# Recognizing a helical surface of DNA gyrase subunit A

A protein surface that mixes charged side chains with small nonpolar patches poses a difficult chemical problem. A partner must cover the nonpolar carbon while compensating any charges that it strips of water. A helical site on DNA gyrase subunit A from Brevibacterium presented this problem to a 71-residue minibinder. All structures and effects on binding were computed, not measured.

Target sequence: MKTPGKKQPTASDAQQEETNLIGRIALLEALCTGLDRRREVLEVLEAAEDPDIALERLQDKLDLEPEGARAVLDMQLLRLTTTERDKTAAELAEAHVRLRKVRQESME

Starting binder sequence: MSEEEERERRIREGAEEAARKALEIMEEDGDMSPGRFLKIFLNAVVPYVDDKDEAALFYKVFKRAFRRLRR

Modelled complex:
């Protein structure tokens, strides 16, 4: 019985990785938005009677998709520190770097 | 100078240049918001870095240089 031994990326693999990175970037962008506009996030939370209402209002106020708004609401408060905000921005930057490289490799 | 030191030097110099351009762009546009700042950083960082640690270094230097230039 023969087993495939080569792990070379195909065009389909590159397309899959690009799709995954776009989703990751969207999530990280939502987190950065929430961290940047943290006073607005807190105002929404303080005014809402329950989490479902808060989620809906946050999506509207910050123009976020539901999954991004949930990530913002669920993040630990320690992410508000300067070091953790910088790490989130760095992760977003890394994702953009990787996306650029994947797209260049696809056009090769 | 080692290749690592030369690469770190490139990152720091790139981040400082990007900070000067970011200030010019944001003042010209009249948009000094954190969101605009982040977008300019993201557009500038890509040619200089390959991983998260390098991106963090770039961002640290970028922020420090931007703040220094505003004074």
């Amino acid at each position: 019985m023969k087993t495939p031994g080569k792990k070379q990326p195909t065009a389909s693999d590159a397309q899959q990785e690009e799709t995954n990175l776009i989703g990751r970037i969207a999530l990280l962008e939502a987190l950065c938005t929430g961290l940047d506009r943290r006073r607005e996030v807190l105002e929404v939370l303080e005014a809402a009677e329950d989490p479902d209402i808060a989620l809906e209002r946050l999506q509207d106020k910050l123009d976020l998709e539901p999954e991004g708004a949930r990530a913002v609401l669920d993040m630990q408060l320690l992410r508000l520190t300067t070091t953790e905000r910088d790490k989130t921005a760095a992760e977003l930057a890394e994702a953009h770097v990787r996306l650029r490289k994947v797209r260049q490799e696809s056009m090769e | 100078m080692s290749e690592e030191e030369e690469r770190e030097r490139r990152i720091r110099e790139g981040a400082e240049e990007a900070a000067r351009k970011a200030l010019e762009i944001m003042e010209e546009d009249g948009d000094m918001s954190p969101g605009r700042f982040l977008k300019i950083f993201l557009n500038a960082v890509v040619p200089y870095v390959d991983d998260k640690d390098e991106a963090a270094l770039f961002y640290k230097v970028f922020k420090r240089a931007f703040r220094r230039l505003r004074r």

Each mutant was made from the best design so far, called the reference, and compared with it.

## Helix 3 and the target's Asp86–Ala90 stretch

A55Y/A56L enlarged neighbouring alanines in binder helix 3. Ala55 had rested against the target's Ala90, which Ala56 only grazed. Predicted affinity was far lower, and the starting design remained the reference. The mutant could not be placed reliably on the target. A tyrosine may have been too large for the close approach at position 55, although the mutations were not tested separately.

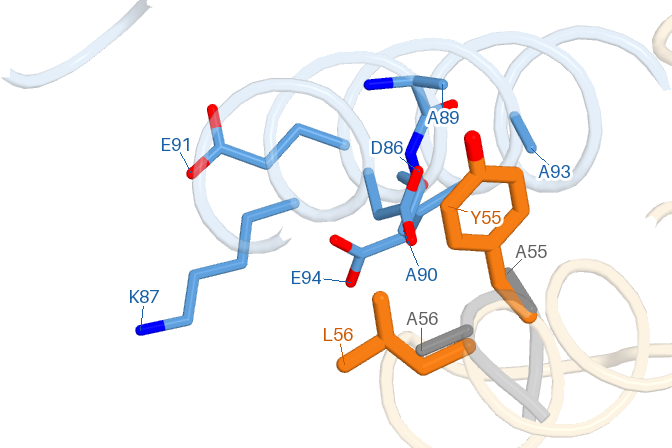
A55Y/A56L laid onto the earlier design's pose, with old side chains gray, new ones orange and target residues, including Asp86, Ala90 and Glu94, blue. The close-ups each come from a single predicted structure, whose polar contacts are dashed; the text goes by what most predictions agree on, which may be fewer bonds.

A55L/A56V put leucine and valine at the same binder positions, opposite the target's Ala90. This mutant came out far behind in the prediction and was dropped. Its binding geometry was also uncertain. Crowding at position 55 would account for both results, though valine's modest helix propensity could have contributed here.

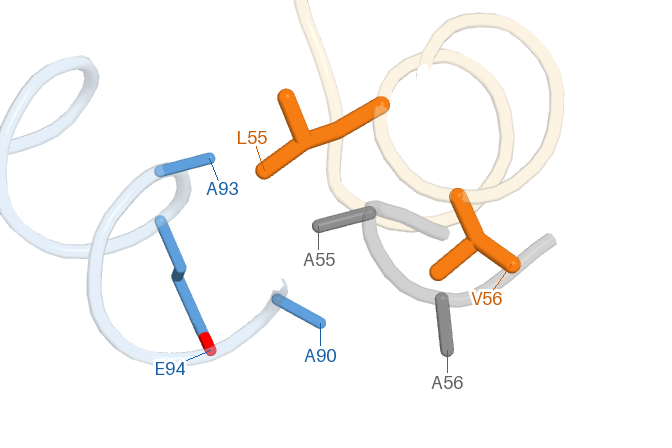
A55L/A56V beside the target's Ala90, Ala93 and Glu94.

Farther along helix 3, K63A removed the lysine that formed a salt bridge with the target's Asp86. The mutant was predicted to bind far worse, so Lys63 stayed. No dependable arrangement of the complex emerged. Since this was the only change, the charge pair probably helped to anchor this end of the helix.

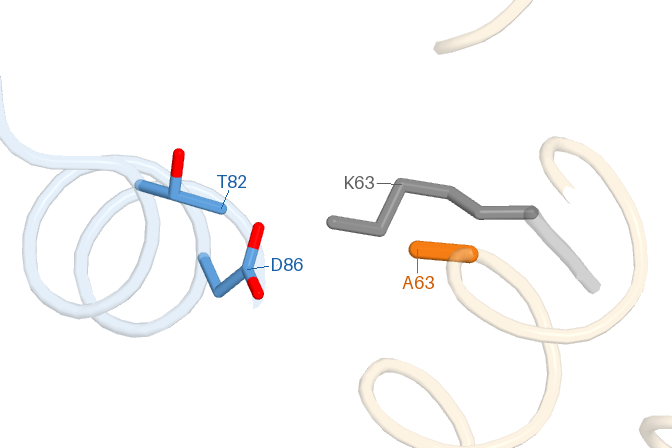
K63A with the target's Thr82 and Asp86.

## Helix 2 and the adjoining loop

V46A shortened a helix 2 valine that lay against the target's His96, Val97 and Arg100. Predicted affinity was lower, and the valine was kept. Alanine reached only Arg100, suggesting that valine's branching methyl groups had supplied useful packing against the rest of this patch.

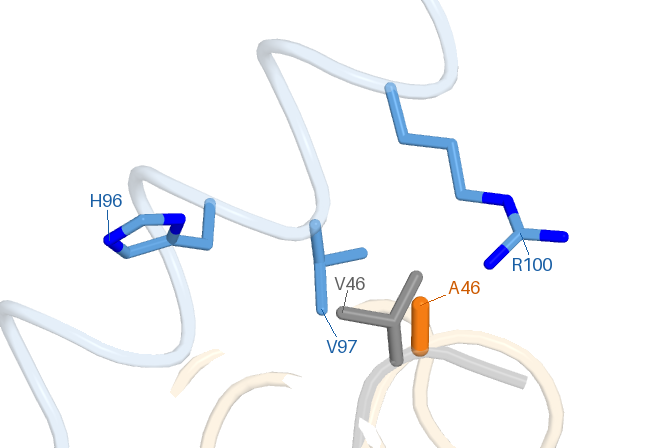
V46A facing the target's His96, Val97 and Arg100.

L38I/D50V altered both helix 2, where Leu38 touched the target's Cys32, and the following loop, where Asp50 formed a salt bridge with the target's Lys101. The pair fell far behind in the prediction and was not retained. Without a trustworthy model of the complex, its contacts could not be read. Branching nearer the backbone at position 38 or a nonpolar residue in the loop might each have been responsible.

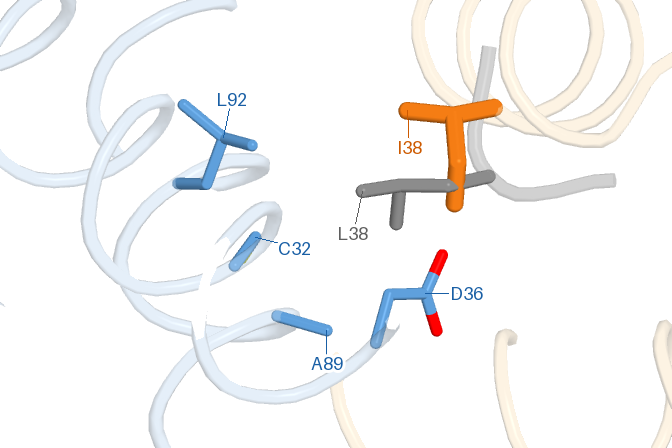
L38I among the target's Cys32, Asp36, Ala89 and Leu92.

D50M changed only the loop aspartate that paired with the target's Lys101. Predicted affinity was much lower, leaving the reference unchanged. Methionine merely brushed the target's Val97 and Lys101, so a salt bridge had been given up for little packing. Aspartate may also have suited the loop itself, as short polar side chains often do in turns.

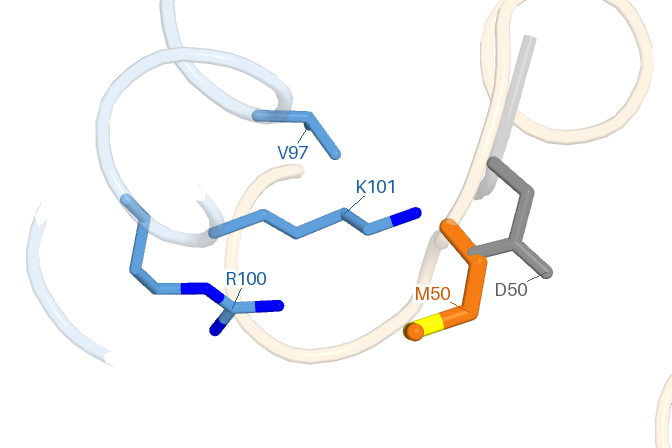
D50M near the target's Val97, Arg100 and Lys101.

In L38M/L42F, two leucines of helix 2 were replaced. Leu38 had contacted the target's Cys32, while Leu42 had nestled against the target's Leu92, Ala93 and His96. The mutant was predicted to bind far worse and was set aside. Its position on the target was unresolved. Both replacements were hydrophobic, so shape was a plausible cause, whether through the rigid phenyl ring or the longer, more flexible methionine.

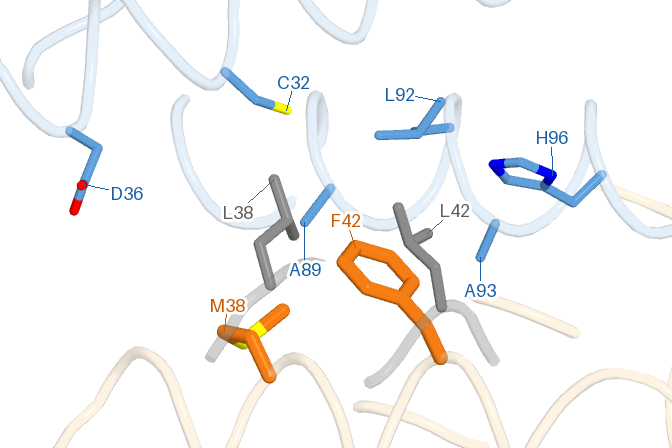
L38M/L42F with the target's Cys32, Leu92, Ala93 and His96.

## The surfaces around the target's Ala89 and Cys32

Y59H exchanged the helix 3 tyrosine lying across the target's Asp86 and Ala89 for a smaller ring. It came out behind in the prediction, and Tyr59 remained. Histidine touched the same target residues, and the binder's Val45 gained contact with the target's Ala93, so the contacts alone did not explain the decline. The larger tyrosine may have covered the surface more fully.

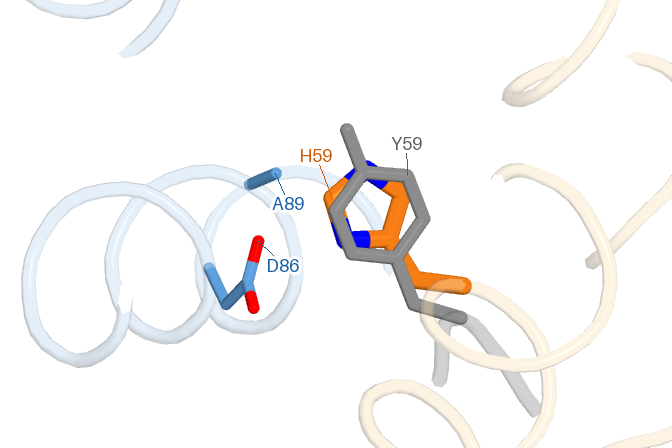
Y59H against the target's Asp86 and Ala89.

L38R introduced a positive charge in place of the helix 2 leucine that met the target's Cys32. Predicted affinity was higher, and this mutant became the reference. Arginine preserved the Cys32 contact while adding a hydrogen bond to the target's Thr33 and a salt bridge to its Asp36. The hydrocarbon stem apparently stood in for leucine, while the guanidinium tip engaged polar groups to which leucine could not bond.

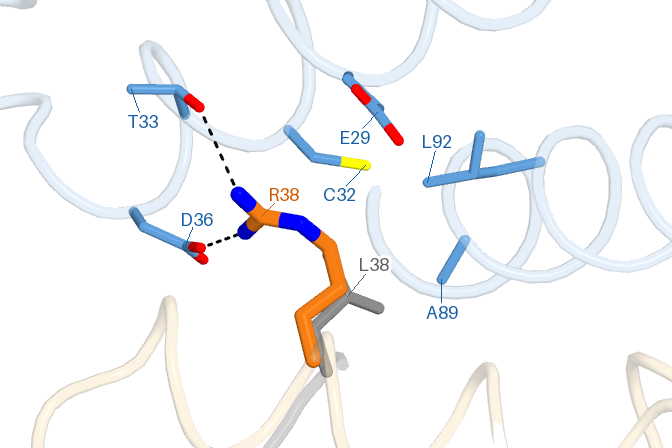
L38R amid the target's Glu29, Cys32, Thr33 and Asp36.

R38S/Y59H shortened that arginine, the partner of the target's Cys32, Thr33 and Asp36, and again replaced the tyrosine over the target's Asp86 and Ala89. The prediction put this mutant far behind the new reference, which stood. No reliable binding mode was found. Serine was probably too short to replace arginine's interactions, but histidine had already been unfavourable alone and may have shared the blame.

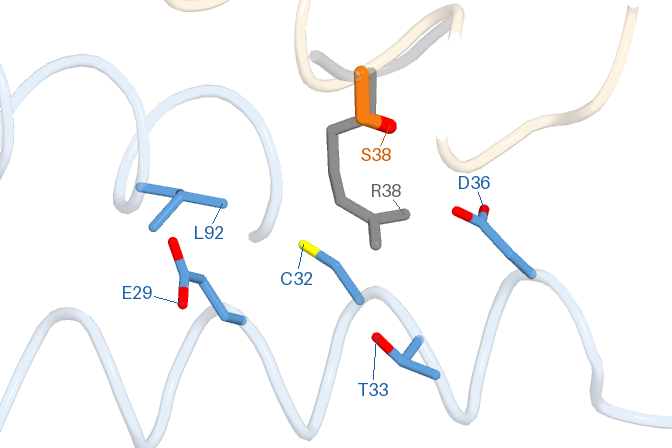
R38S with the target's Glu29, Cys32, Thr33 and Asp36.

R38I/F41M replaced the same arginine along with the binder's Phe41, which sat on the target's Ala93 one turn farther along helix 2. The mutant was predicted to bind much worse, and neither mutation was kept. Isoleucine lost arginine's contacts and only skimmed the target's Ala89 and Leu92. Methionine still met Ala93, but the binder's Lys52 no longer touched the target's Ala90. The missing polar bonds offered a likely explanation, though losing the aromatic ring could also have mattered.

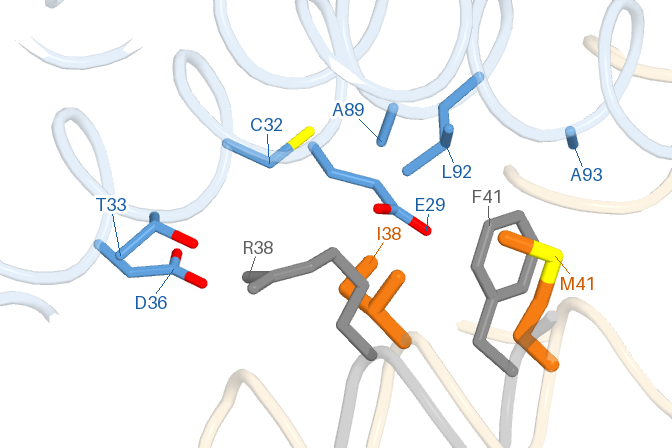
R38I/F41M beside the target's Cys32, Asp36, Ala89, Leu92 and Ala93.

## Along the target's Asp86–Lys101 helix

E16R/A56L combined a charge reversal in binder helix 1, where Glu16 had no persistent target contact, with enlargement of the alanine that grazed the target's Ala90. The mutant came out ahead in the prediction, and both mutations entered the reference. Leu56 now lay against the target's Asp86, Lys87 and Ala90, whereas Arg16 found no steady partner.

The added packing was the more visible explanation, but an effect of Arg16 on overall charge or helix stability could not be excluded. The result also pointed to Tyr55 as the likelier liability in A55Y/A56L.

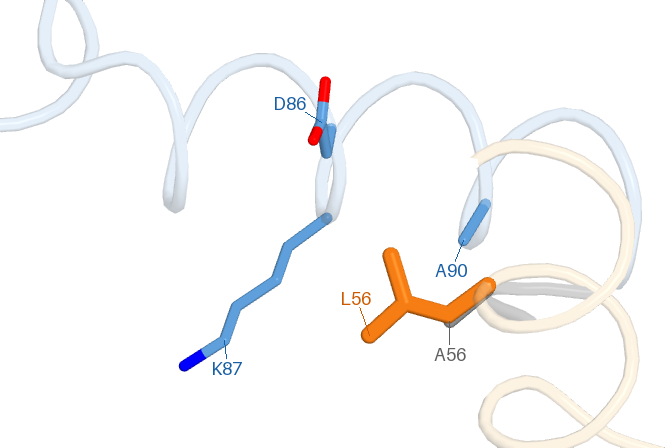
A56L opposite the target's Asp86, Lys87 and Ala90.

V46L/Y59E lengthened the valine contacting the target's His96, Val97 and Arg100, and substituted an acid for the tyrosine on the target's Asp86 and Ala89. Predicted affinity was far lower, so the reference held. Of valine's partners, Leu46 kept only His96. Glu59 lost Ala89 and placed its negative charge against that of Asp86.

Elsewhere, the binder's Arg38 lost a salt bridge that it made to the target's Glu29 in the reference, and the binder's Leu56 parted from the target's Lys87. Charge repulsion and a poorer fit may together have shifted the interface.

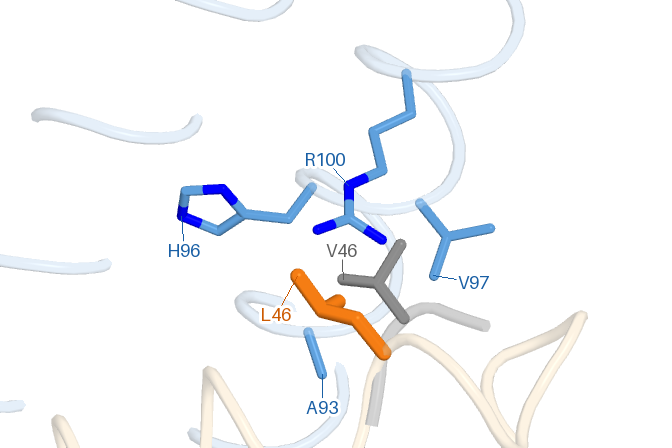
V46L with the target's Ala93, His96, Val97 and Arg100.

Y48A/K52Q trimmed a helix 2 tyrosine with no lasting target contact and neutralized a helix 3 lysine that by then touched the target's Ala90 and Glu91. This mutant was predicted to bind better and took over as the reference. Gln52 kept those contacts and also reached the target's Glu94, while Ala48 remained unengaged.

Glutamine may have fitted this surface better, although removing a positive charge near glutamates was not an obvious benefit, and neither mutation was isolated. The salt bridge from the binder's Asp50 to the target's Lys101 also disappeared, suggesting that its loss was not the whole explanation for D50M.

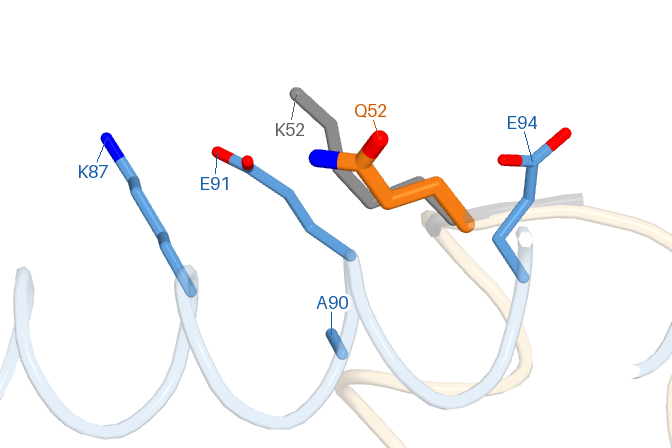
K52Q near the target's Lys87, Ala90, Glu91 and Glu94.

## The flanks and centre of the interface

R38F/L56E made a charged position aromatic and a nonpolar one acidic. In the reference, Arg38 bridged to the target's Glu29 and Asp36, hydrogen-bonded to its Thr33 and leaned on its Cys32 and Leu92. The binder's Leu56 covered the target's Asp86, Lys87 and Ala90. The mutant finished far behind in the prediction and was discarded.

Phe38 touched only the target's Ala89 and Leu92, and Glu56 only its Ala90. The binder's Pro34 and Leu42 lost contact with the target's Asp36 and His96, respectively, although the loop's salt bridge to the target's Lys101 returned. The lost polar bonds and reduced packing probably outweighed that recovery.

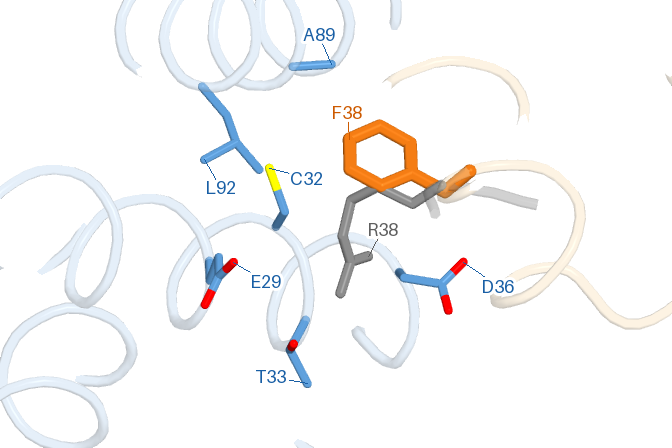
R38F among the target's Glu29, Cys32, Asp36, Ala89 and Leu92.

D50W/L56Y placed aromatic rings at the loop aspartate, by now only in glancing contact with the target's Val97 and Lys101, and at the leucine over the target's Asp86, Lys87 and Ala90. Predicted affinity was lower, and the reference was retained. Trp50 made a hydrogen bond to Lys101 involving the backbone, and Tyr56 kept leucine's partners, so the contacts gave no clear cause. A bulky residue may have suited the loop poorly, or tyrosine may have fitted less snugly.

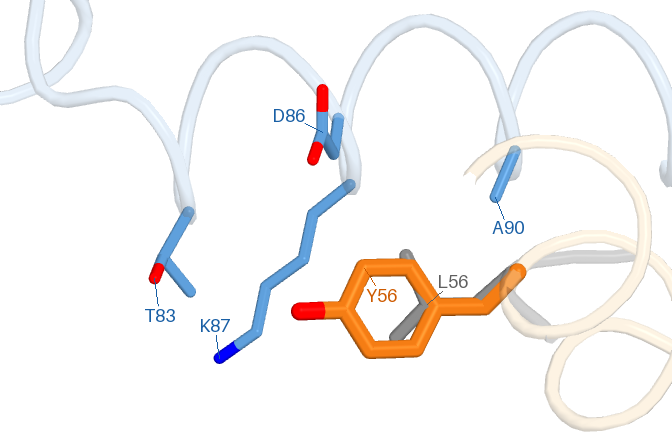
L56Y beside the target's Thr83, Asp86, Lys87 and Ala90.

## The interface as a whole

The best design carried E16R/L38R/Y48A/K52Q/A56L. It was predicted to bind far better than the starting design, and its interface was modelled with confidence.

Final binder sequence: MSEEEERERRIREGAREAARKALEIMEEDGDMSPGRFRKIFLNAVVPAVDDQDEALLFYKVFKRAFRRLRR

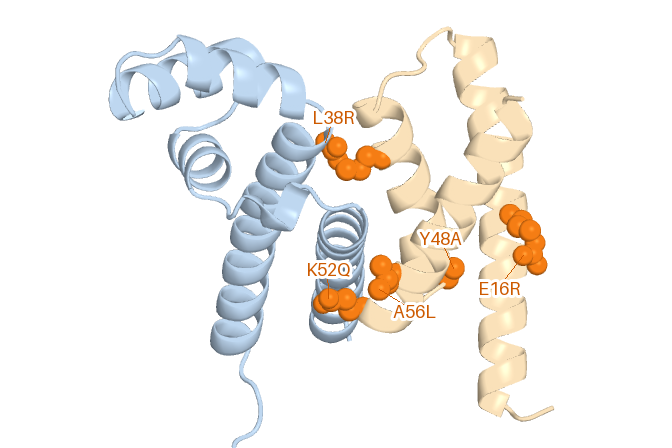
The final complex, with the target pale blue, the binder pale orange and the side chains that differ from the start as orange spheres.

The predictions favoured a binder with closely fitted packing flanked by positive charges that met the target's acids. On helix 2, this meant arginine at position 38, reaching the target's Glu29, Thr33 and Asp36 while lying against its Cys32. Valine was preferred at position 46, facing the target's His96, Val97 and Arg100. The binder's Pro34, Phe41 and Leu42 supplied further packing, though none was tested alone.

On helix 3, the favoured design kept a small alanine at position 55 against the target's Ala90, tyrosine at 59 over its Asp86 and Ala89, and lysine at 63 paired with Asp86. Leucine at 56 and glutamine at 52 broadened the contact, although each arrived with a second mutation. In the loop, aspartate remained the preferred residue at 50 even without a persistent salt bridge.

The predictions argued against removing the charge at binder position 63, shrinking residues 46 or 59, or making residue 50 hydrophobic. On the less direct evidence of double mutants, they also disfavoured bulk at 55, uncharged replacements for Arg38, and acids at 56 or 59 near the target's Asp86.